# Shaping a minibinder for a treble-clef zinc-finger protein

The surface this binder covers runs from a loop near the target's N-terminus, across a short strand and its adjoining loop, to a glutamate-bearing helix and the turn beyond it. The target is an elongation factor G-binding protein C-terminal treble-clef zinc-finger domain-containing protein from Bdellovibrionales, and the binder is a helical minibinder of 77 residues.

Target sequence: MIKSHSNNFQSEHSFSISSEDELVQAFRLRDQKKLVVPGNLKFPMNIRSYFTWKEPSGVYTYLVMKMPNWDLPKGVAFKRTASSGEPTGGLCNWCHAYGSSEEIGLLSVAMSANVSNSYFLCQDLRCIEKIEEAAMLAGKDPEKNITELYYKMSKLFENISNYRPD

Starting binder: MERERELEEAIEVLARLLQRRNGSASPALLRYALRRFIFDARNMSPDNRRRLRRYERYLRARMRPEAFEYLLRLARQ

Backbone model:
């Protein structure tokens, strides 16, 4: 049945960001200090899935998302970790896309001044596009794999929220 | 409200036409692609533009020009 009074084009993860200030406020204070917002954004920004961008230097990549049970969107900064050798094949832990070290690699999230957690992910964080492309090639509904992606992403934010150095 | 119901009905018609021409694709995938195309066309951003082109290419290859033009009109509303 059609969702009563709601647009079926909205996913349960969709959200709007009304201003640059609202976008910045989605991030932790430690991330805000280095945050570089793209200069060509128009507000309000309607996001169907999640929003990512890479800063011009390529060192930091940012992700903003909202789960249905969150009151507000949440953002996180990922720092690219330098690879230590020749590229090897690897699978993204979120979407299972395969690629070289330029495509799939370790991205780290600062938990404190001296502690970071690393995740083996698509360097561009565009996992949902990889899932959608695979679904189109197979002729199958992507929704289950998209749901699993959001679950894994939400666990990252839980780890951040629950982190206690001691 | 009435516009949203009419849009859903149009999407269902288009999805059935797409499935008849592309029998191996699931109906859920076809509805997903149509909804994604409309949303992305109405909410242009740098990320959406790239994904919009991908869905456009997919849909154009699988429907008659007249049906795709109808889809474009839906997306502009």
């Amino acid at each position: 049945m059609i969702k009563s009074h709601s647009n079926n084009f909205q996913s349960e993860h969709s959200f709007s960001i009304s201003s640059e200030d609202e976008l910045v406020q989605a991030f932790r204070l430690r991330d805000q200090k280095k945050l570089v917002v793209p200069g060509n954004l128009k507000f309000p920004m309607n996001i169907r899935s999640y929003f990512t961008w890479k800063e011009p230097s390529g060192v930091y990549t940012y992700l903003v998302m909202k789960m249905p049970n969150w009151d507000l969107p949440k953002g996180v900064a990922f720092k690219r970790t330098a690879s230590s050798g020749e590229p090897t094949g690897g699978l993204c832990n979120w979407c299972h896309a395969y690629g070289s070290s330029e495509e799939i690699g370790l991205l780290s999230v600062a938990m404190s001044a001296n502690v970071s957690n690393s995740y083996f992910l698509c360097q561009d964080l565009r996992c949902i596009e990889k899932i959608e492309e695979a679904a189109m090639l197979a002729g199958k509904d992507p929704e289950k794999n998209i749901t699993e992606l959001y679950y894994k992403m939400s666990k990252l934010f839980e780890n951040i929220s629950n982190y206690r150095p001691d | 409200m009435e516009r949203e119901r009419e849009l859903e009905e149009a999407i269902e018609v288009l999805a059935r036409l797409l499935q008849r021409r592309n029998g191996s694709a699931s109906p859920a995938l076809l509805r997903y692609a149509l909804r994604r195309f409309i949303f992305d066309a109405r909410n242009m951003s740098p990320d959406n533009r790239r994904r919009l082109r991908r869905y456009e290419r997919y849909l154009r290859a699988r429907m008659r020009p007249e049906a795709f033009e109808y889809l474009l009109r839906l997306a502009r509303q």

All structures and binding outcomes here are predictions, untested by experiment. Each design is made from, and compared with, the best sequence so far, called the parent. Residues belong to the binder unless marked as the target's.

## 1. E8L

E8, in helix 1, rests against target I2. Replacing it with leucine is predicted to impair binding severely, and no reliable pose emerges. Leucine would seem a natural partner for isoleucine, so this contact does not explain the loss. The starting sequence remains the parent.

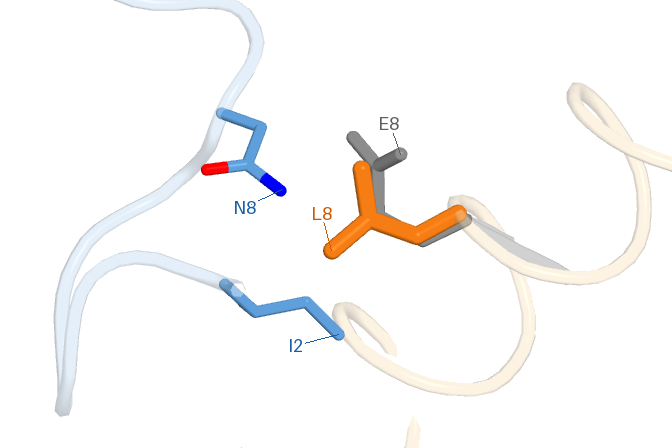
E8L laid onto the parent's pose near target I2 and N8, with the old side chain gray, the new one orange and target residues blue. Throughout, dashed lines are the polar contacts of just the one model drawn; only those that persist from model to model count as bonds in the text.

## 2. I38Q

I38, in helix 2, lies against target F9. With glutamine here, predicted affinity falls steeply and the binder's placement becomes uncertain. A polar amide is probably a poor substitute for hydrocarbon beside an aromatic ring.

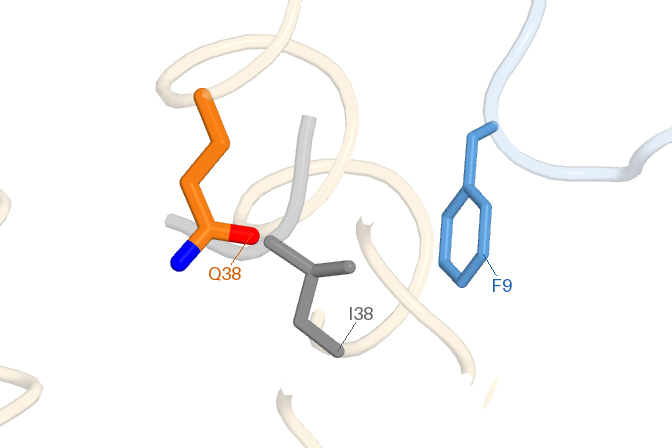
I38Q laid onto the parent's pose beside target F9.

## 3. E4L+D40Q

E4 in helix 1 has no steady partner, while D40 in helix 2 only grazes target R48. The pair is strongly disfavored by the calculation, which finds no dependable pose. Two negative charges disappear, but such sparse contacts cannot tell us which mutation matters.

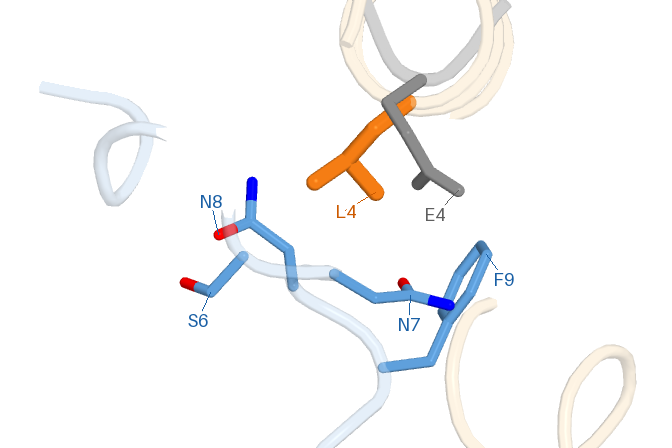
E4L superposed on the parent's pose, with target S6, N7, N8 and F9.

## 4. F39L

The ring of F39, in helix 2, covers target N46, I47 and R48. Leucine is predicted to destabilize the complex greatly, leaving its geometry unresolved. The smaller side chain may be unable to span this patch.

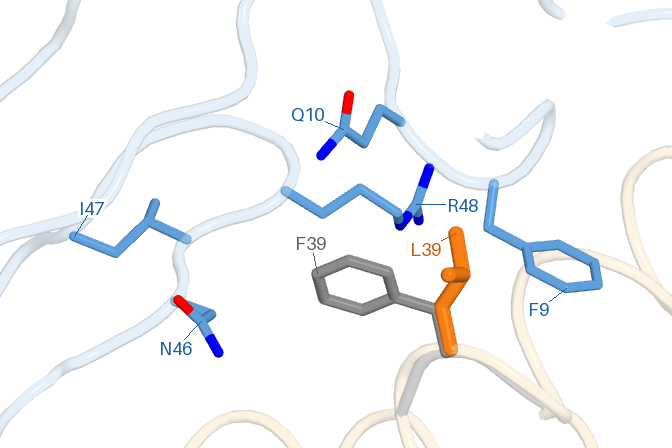
F39L laid onto the parent's pose among target F9, Q10, N46, I47 and R48.

## 5. E8L+P27V

E8 touches target I2, and P27, in helix 2, makes no lasting contact. This design is predicted to bind far more weakly and has no clear pose. E8L alone behaves similarly, so we learn only that P27V does not rescue it.

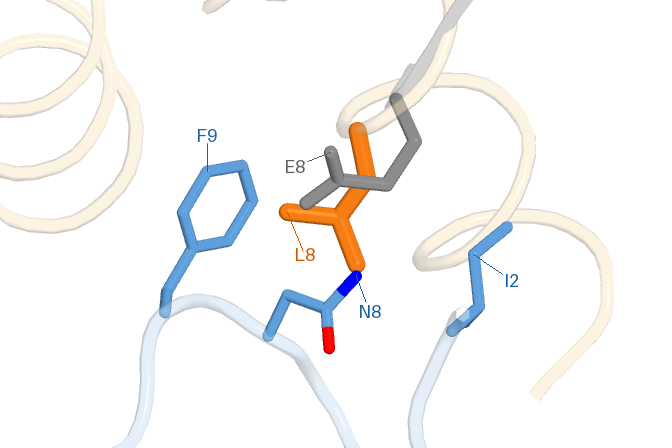
E8L overlaid on the parent's pose near target I2, N8 and F9.

## 6. A25N

A25 sits in the loop before helix 2 and brushes target G139. Asparagine is predicted to improve binding. It too only brushes that glycine, so direct contacts offer no explanation. It might suit the loop's shape, helping neighboring S26 keep its backbone hydrogen bond to target G139. A25N is carried forward as the parent.

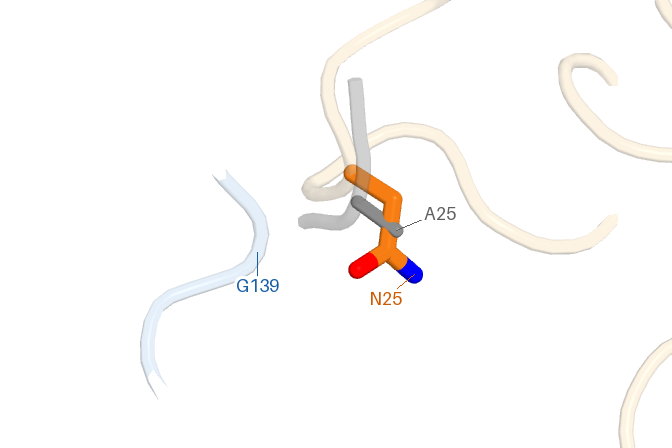
A25N beside target G139.

## 7. L7E

L7, in helix 1, leans on target F9. With glutamate, predicted affinity is essentially unchanged. E7 has no steady partner, and R35 also loses its contact with target F9, suggesting that these particular contacts are dispensable. The parent keeps leucine.

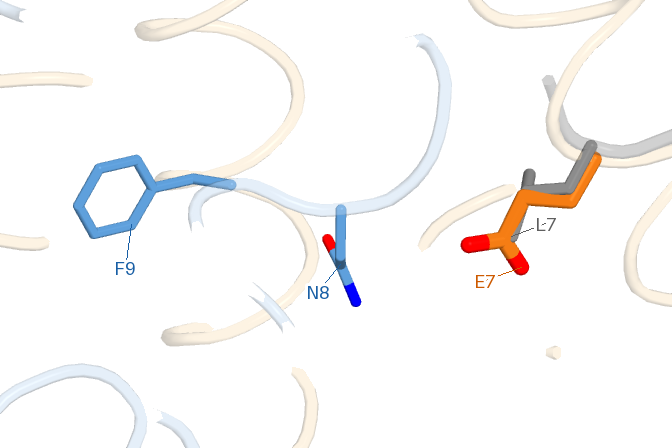
L7E with target N8 and F9.

## 8. L7A+R36L

L7 contacts target F9. R36, in helix 2, forms a salt bridge with target E132 and lies against the like-charged target R48. Together the mutations are predicted to impair binding sharply, with no trustworthy pose. Since position 7 tolerates glutamate, removal of the salt bridge is a plausible cause, though neither mutation is tested alone.

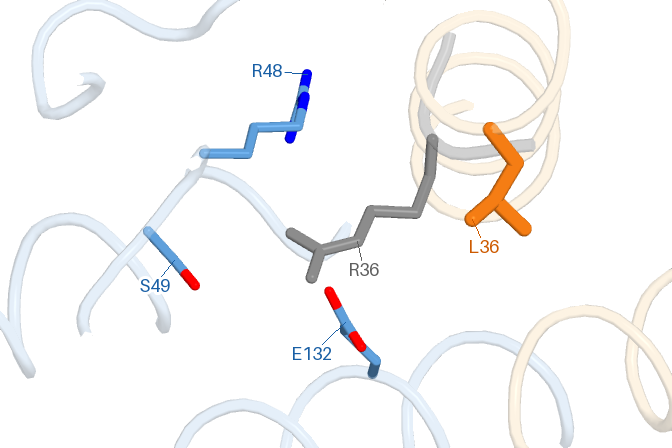
R36L laid onto the parent's pose near target R48, S49 and E132.

## 9. Y32F+D47L

Y32, in helix 2, hydrogen-bonds to target E132 and nestles against target P142, E143 and I146. D47, in the loop before helix 3, touches target F51. Predicted affinity falls drastically, and the binder cannot be placed reliably. Losing either the tyrosine hydroxyl or the loop's carboxylate could be responsible.

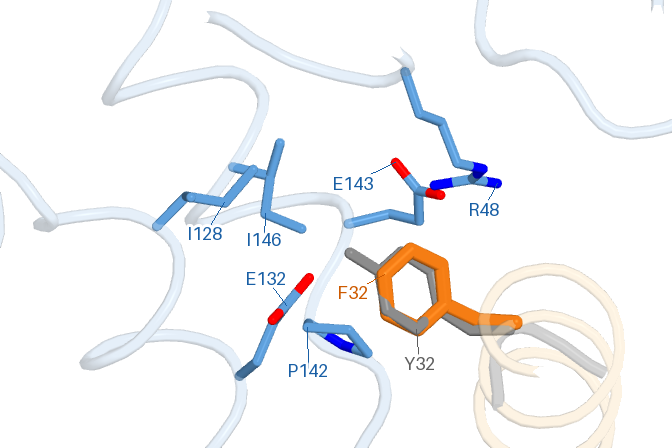
Y32F overlaid on the parent's pose among target R48, I128, E132, P142, E143 and I146.

## 10. R51Y

R51, in helix 3, makes a salt bridge with target E129 while sitting close to the positive target R126. The tyrosine variant is predicted to bind more weakly. Its ring meets target R48 and E129, but the salt bridge is gone. Charge pairing appears to be worth more here than aromatic packing.

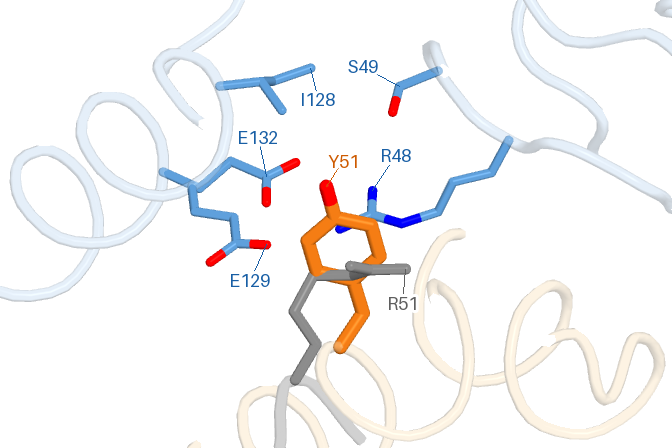
R51Y with target R48, S49, I128, E129 and E132.

## 11. S26G+Y55L

Loop residue S26 bonds backbone to backbone with target G139 and touches target K140. Y55, in helix 3, hydrogen-bonds to target E132 and rests on target M136. The calculation heavily disfavors the pair and settles on no convincing pose. Glycine may loosen the loop, and leucine cannot supply tyrosine's hydrogen bond, but their effects are inseparable here.

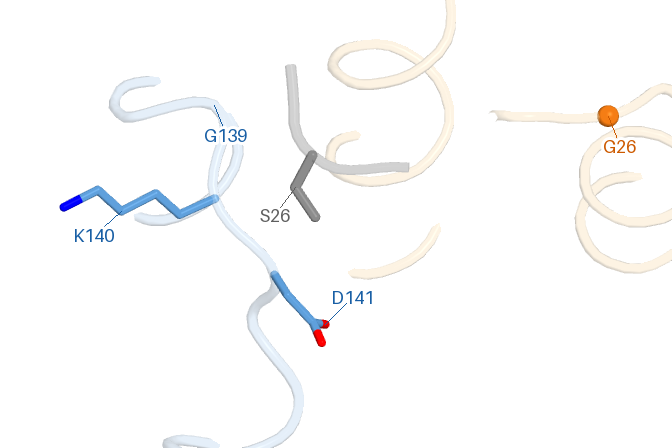
S26G laid onto the parent's pose beside target G139, K140 and D141.

## 12. L29V+F39Y

Both positions lie in helix 2. L29 meets target A135, M136, G139 and K140, while F39 now reaches target F9, Q10, N46, I47 and R48. The combination is predicted to destabilize the complex markedly, leaving the pose in doubt. Valine's shorter reach, tyrosine's added hydroxyl, or both may spoil the fit.

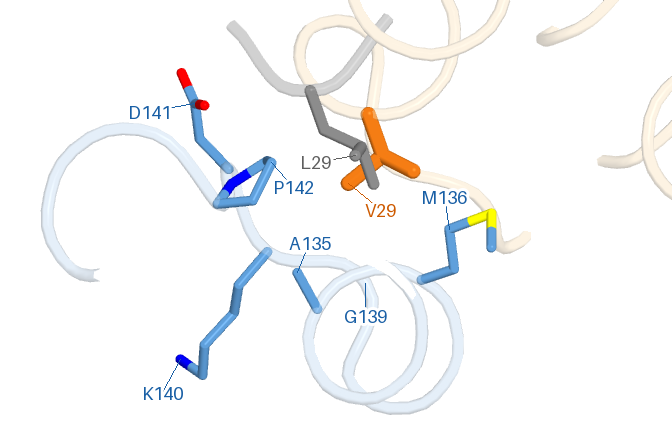
L29V with target A135, M136 and G139 through P142.

## 13. I38P

This mutation puts proline in place of the isoleucine touching target F9. Predicted affinity plunges, with no credible pose. Proline probably disturbs helix 2 and, like glutamine, fails to reproduce isoleucine's packing.

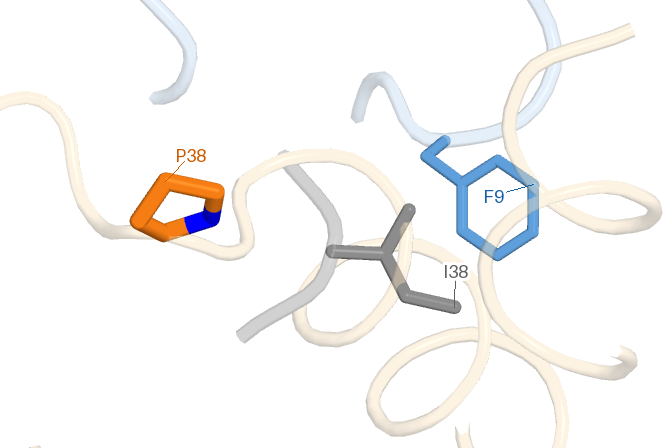
I38P superposed on the parent's pose next to target F9.

## 14. L7T

L7, still against target F9, becomes the smaller, more polar threonine. The change is favored by the calculation. T7 keeps the contact, E4 gains a hydrogen bond to target Q10, and R35 gains one to the backbone of target N8, although Y32 loses touch with target E143. Threonine may let the target's N-terminal loop settle differently while preserving packing that glutamate gives up. The parent becomes L7T+A25N.

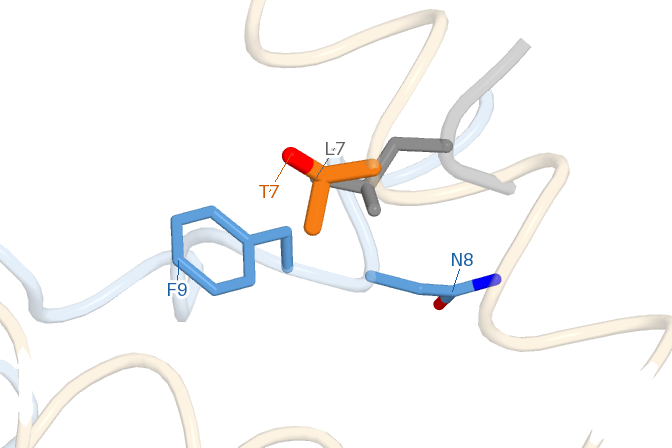
L7T beside target N8 and F9.

## 15. A33V+Y58F

A33 in helix 2 has no steady contact, and Y58 in helix 3 rests on target M136. Predicted affinity rises. V33 and F58 both touch that methionine, and Y32 regains target E143. Meanwhile R35, R36 and N43 lose contacts with target F9, S49 and N46, respectively. A more hydrophobic enclosure for the methionine may explain the gain, though neither mutation can be credited alone. Both join the parent.

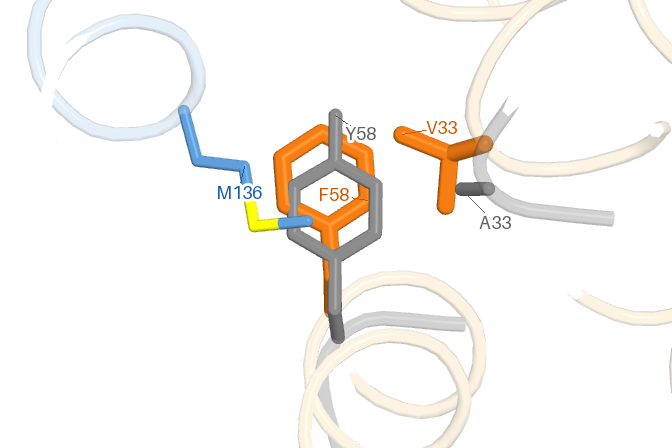
A33V+Y58F with target M136.

## 16. D47P

In this parent, D47 touches target I47 and hydrogen-bonds to the backbone of target R48 and S49, as well as to that serine's side chain. The proline variant is predicted to bind much more weakly, without a reliable pose. Proline's side chain cannot make those bonds and may also distort the loop.

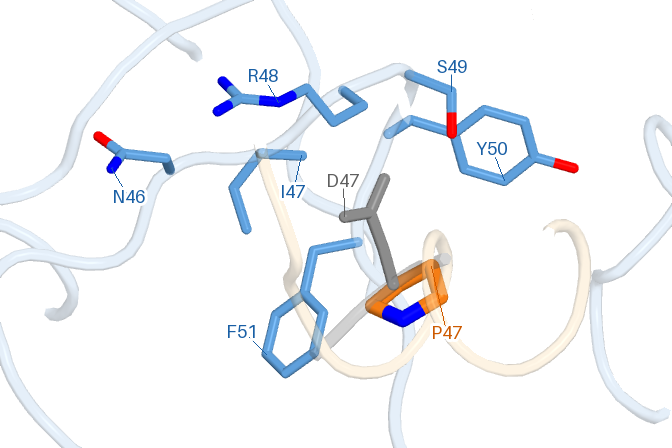
D47P laid onto the parent's pose along target N46 through F51.

## 17. E4Q

E4 has no persistent target contact in the current parent. Swapping its carboxylate for an amide is strongly disfavored by the calculation, and the pose becomes uncertain. Contacts do not account for this. Both designs that neutralize E4 fare poorly, so its charge might matter indirectly.

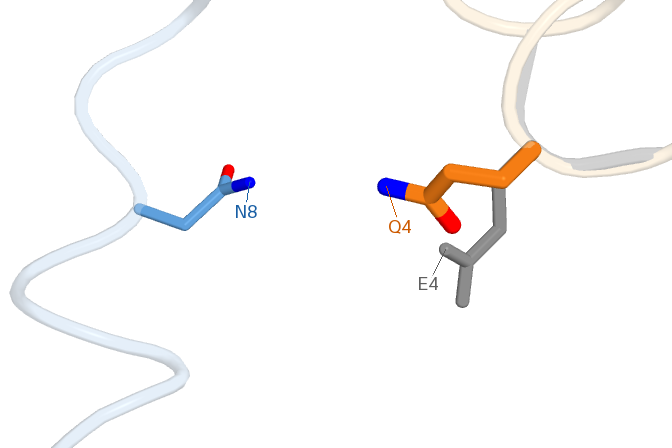
E4Q overlaid on the parent's pose near target N8.

## 18. L34M

L34, in helix 2, makes no steady contact with the target. Methionine is predicted to impair binding greatly, with no well-defined pose. The interface offers no explanation, although the binder's own packing could be disturbed. The parent stands.

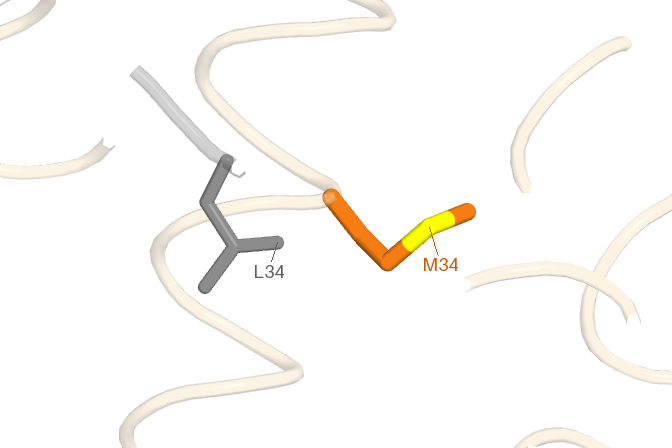
L34M laid onto the parent's pose, with no target residue near enough to draw.

## The resulting binder

The best overall is design 15, carrying L7T+A25N+A33V+Y58F. It is predicted to bind far more tightly than the starting sequence, through a confidently modelled interface.

Final binder: MERERETEEAIEVLARLLQRRNGSNSPALLRYVLRRFIFDARNMSPDNRRRLRRYERFLRARMRPEAFEYLLRLARQ

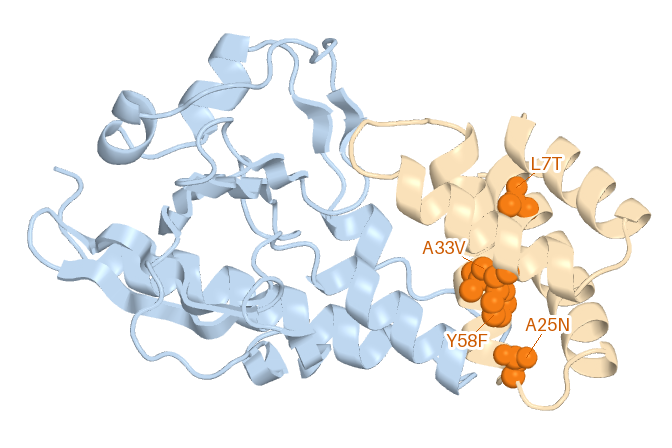
The final complex, with the target pale blue, the binder pale orange and side chains that differ from the start as orange spheres.

## What this target wants

The predictions favor hydrophobic side chains around target M136, supplied by L29, V33, Y55 and F58, with polar partners for the nearby glutamates. Y32 and Y55 offer hydroxyls to target E132, while R50, R51 and R54 pair with target E129, E132 and E133, respectively. Much of this picture rests on modelled contacts and paired mutations.

Elsewhere, they favor phenylalanine at 39 against target R48, a hydrogen-bonding aspartate at 47, and asparagine at 25 beside the S26 backbone bond to target G139. Threonine is preferred at 7 and isoleucine at 38, although neither is among the final interface's steady contacts.

The calculations argue against proline at 38 or 47, glutamine at 38, leucine at 39 and tyrosine at 51. They also favor keeping E4, E8 and L34: a residue with little or no target contact is not necessarily free to change.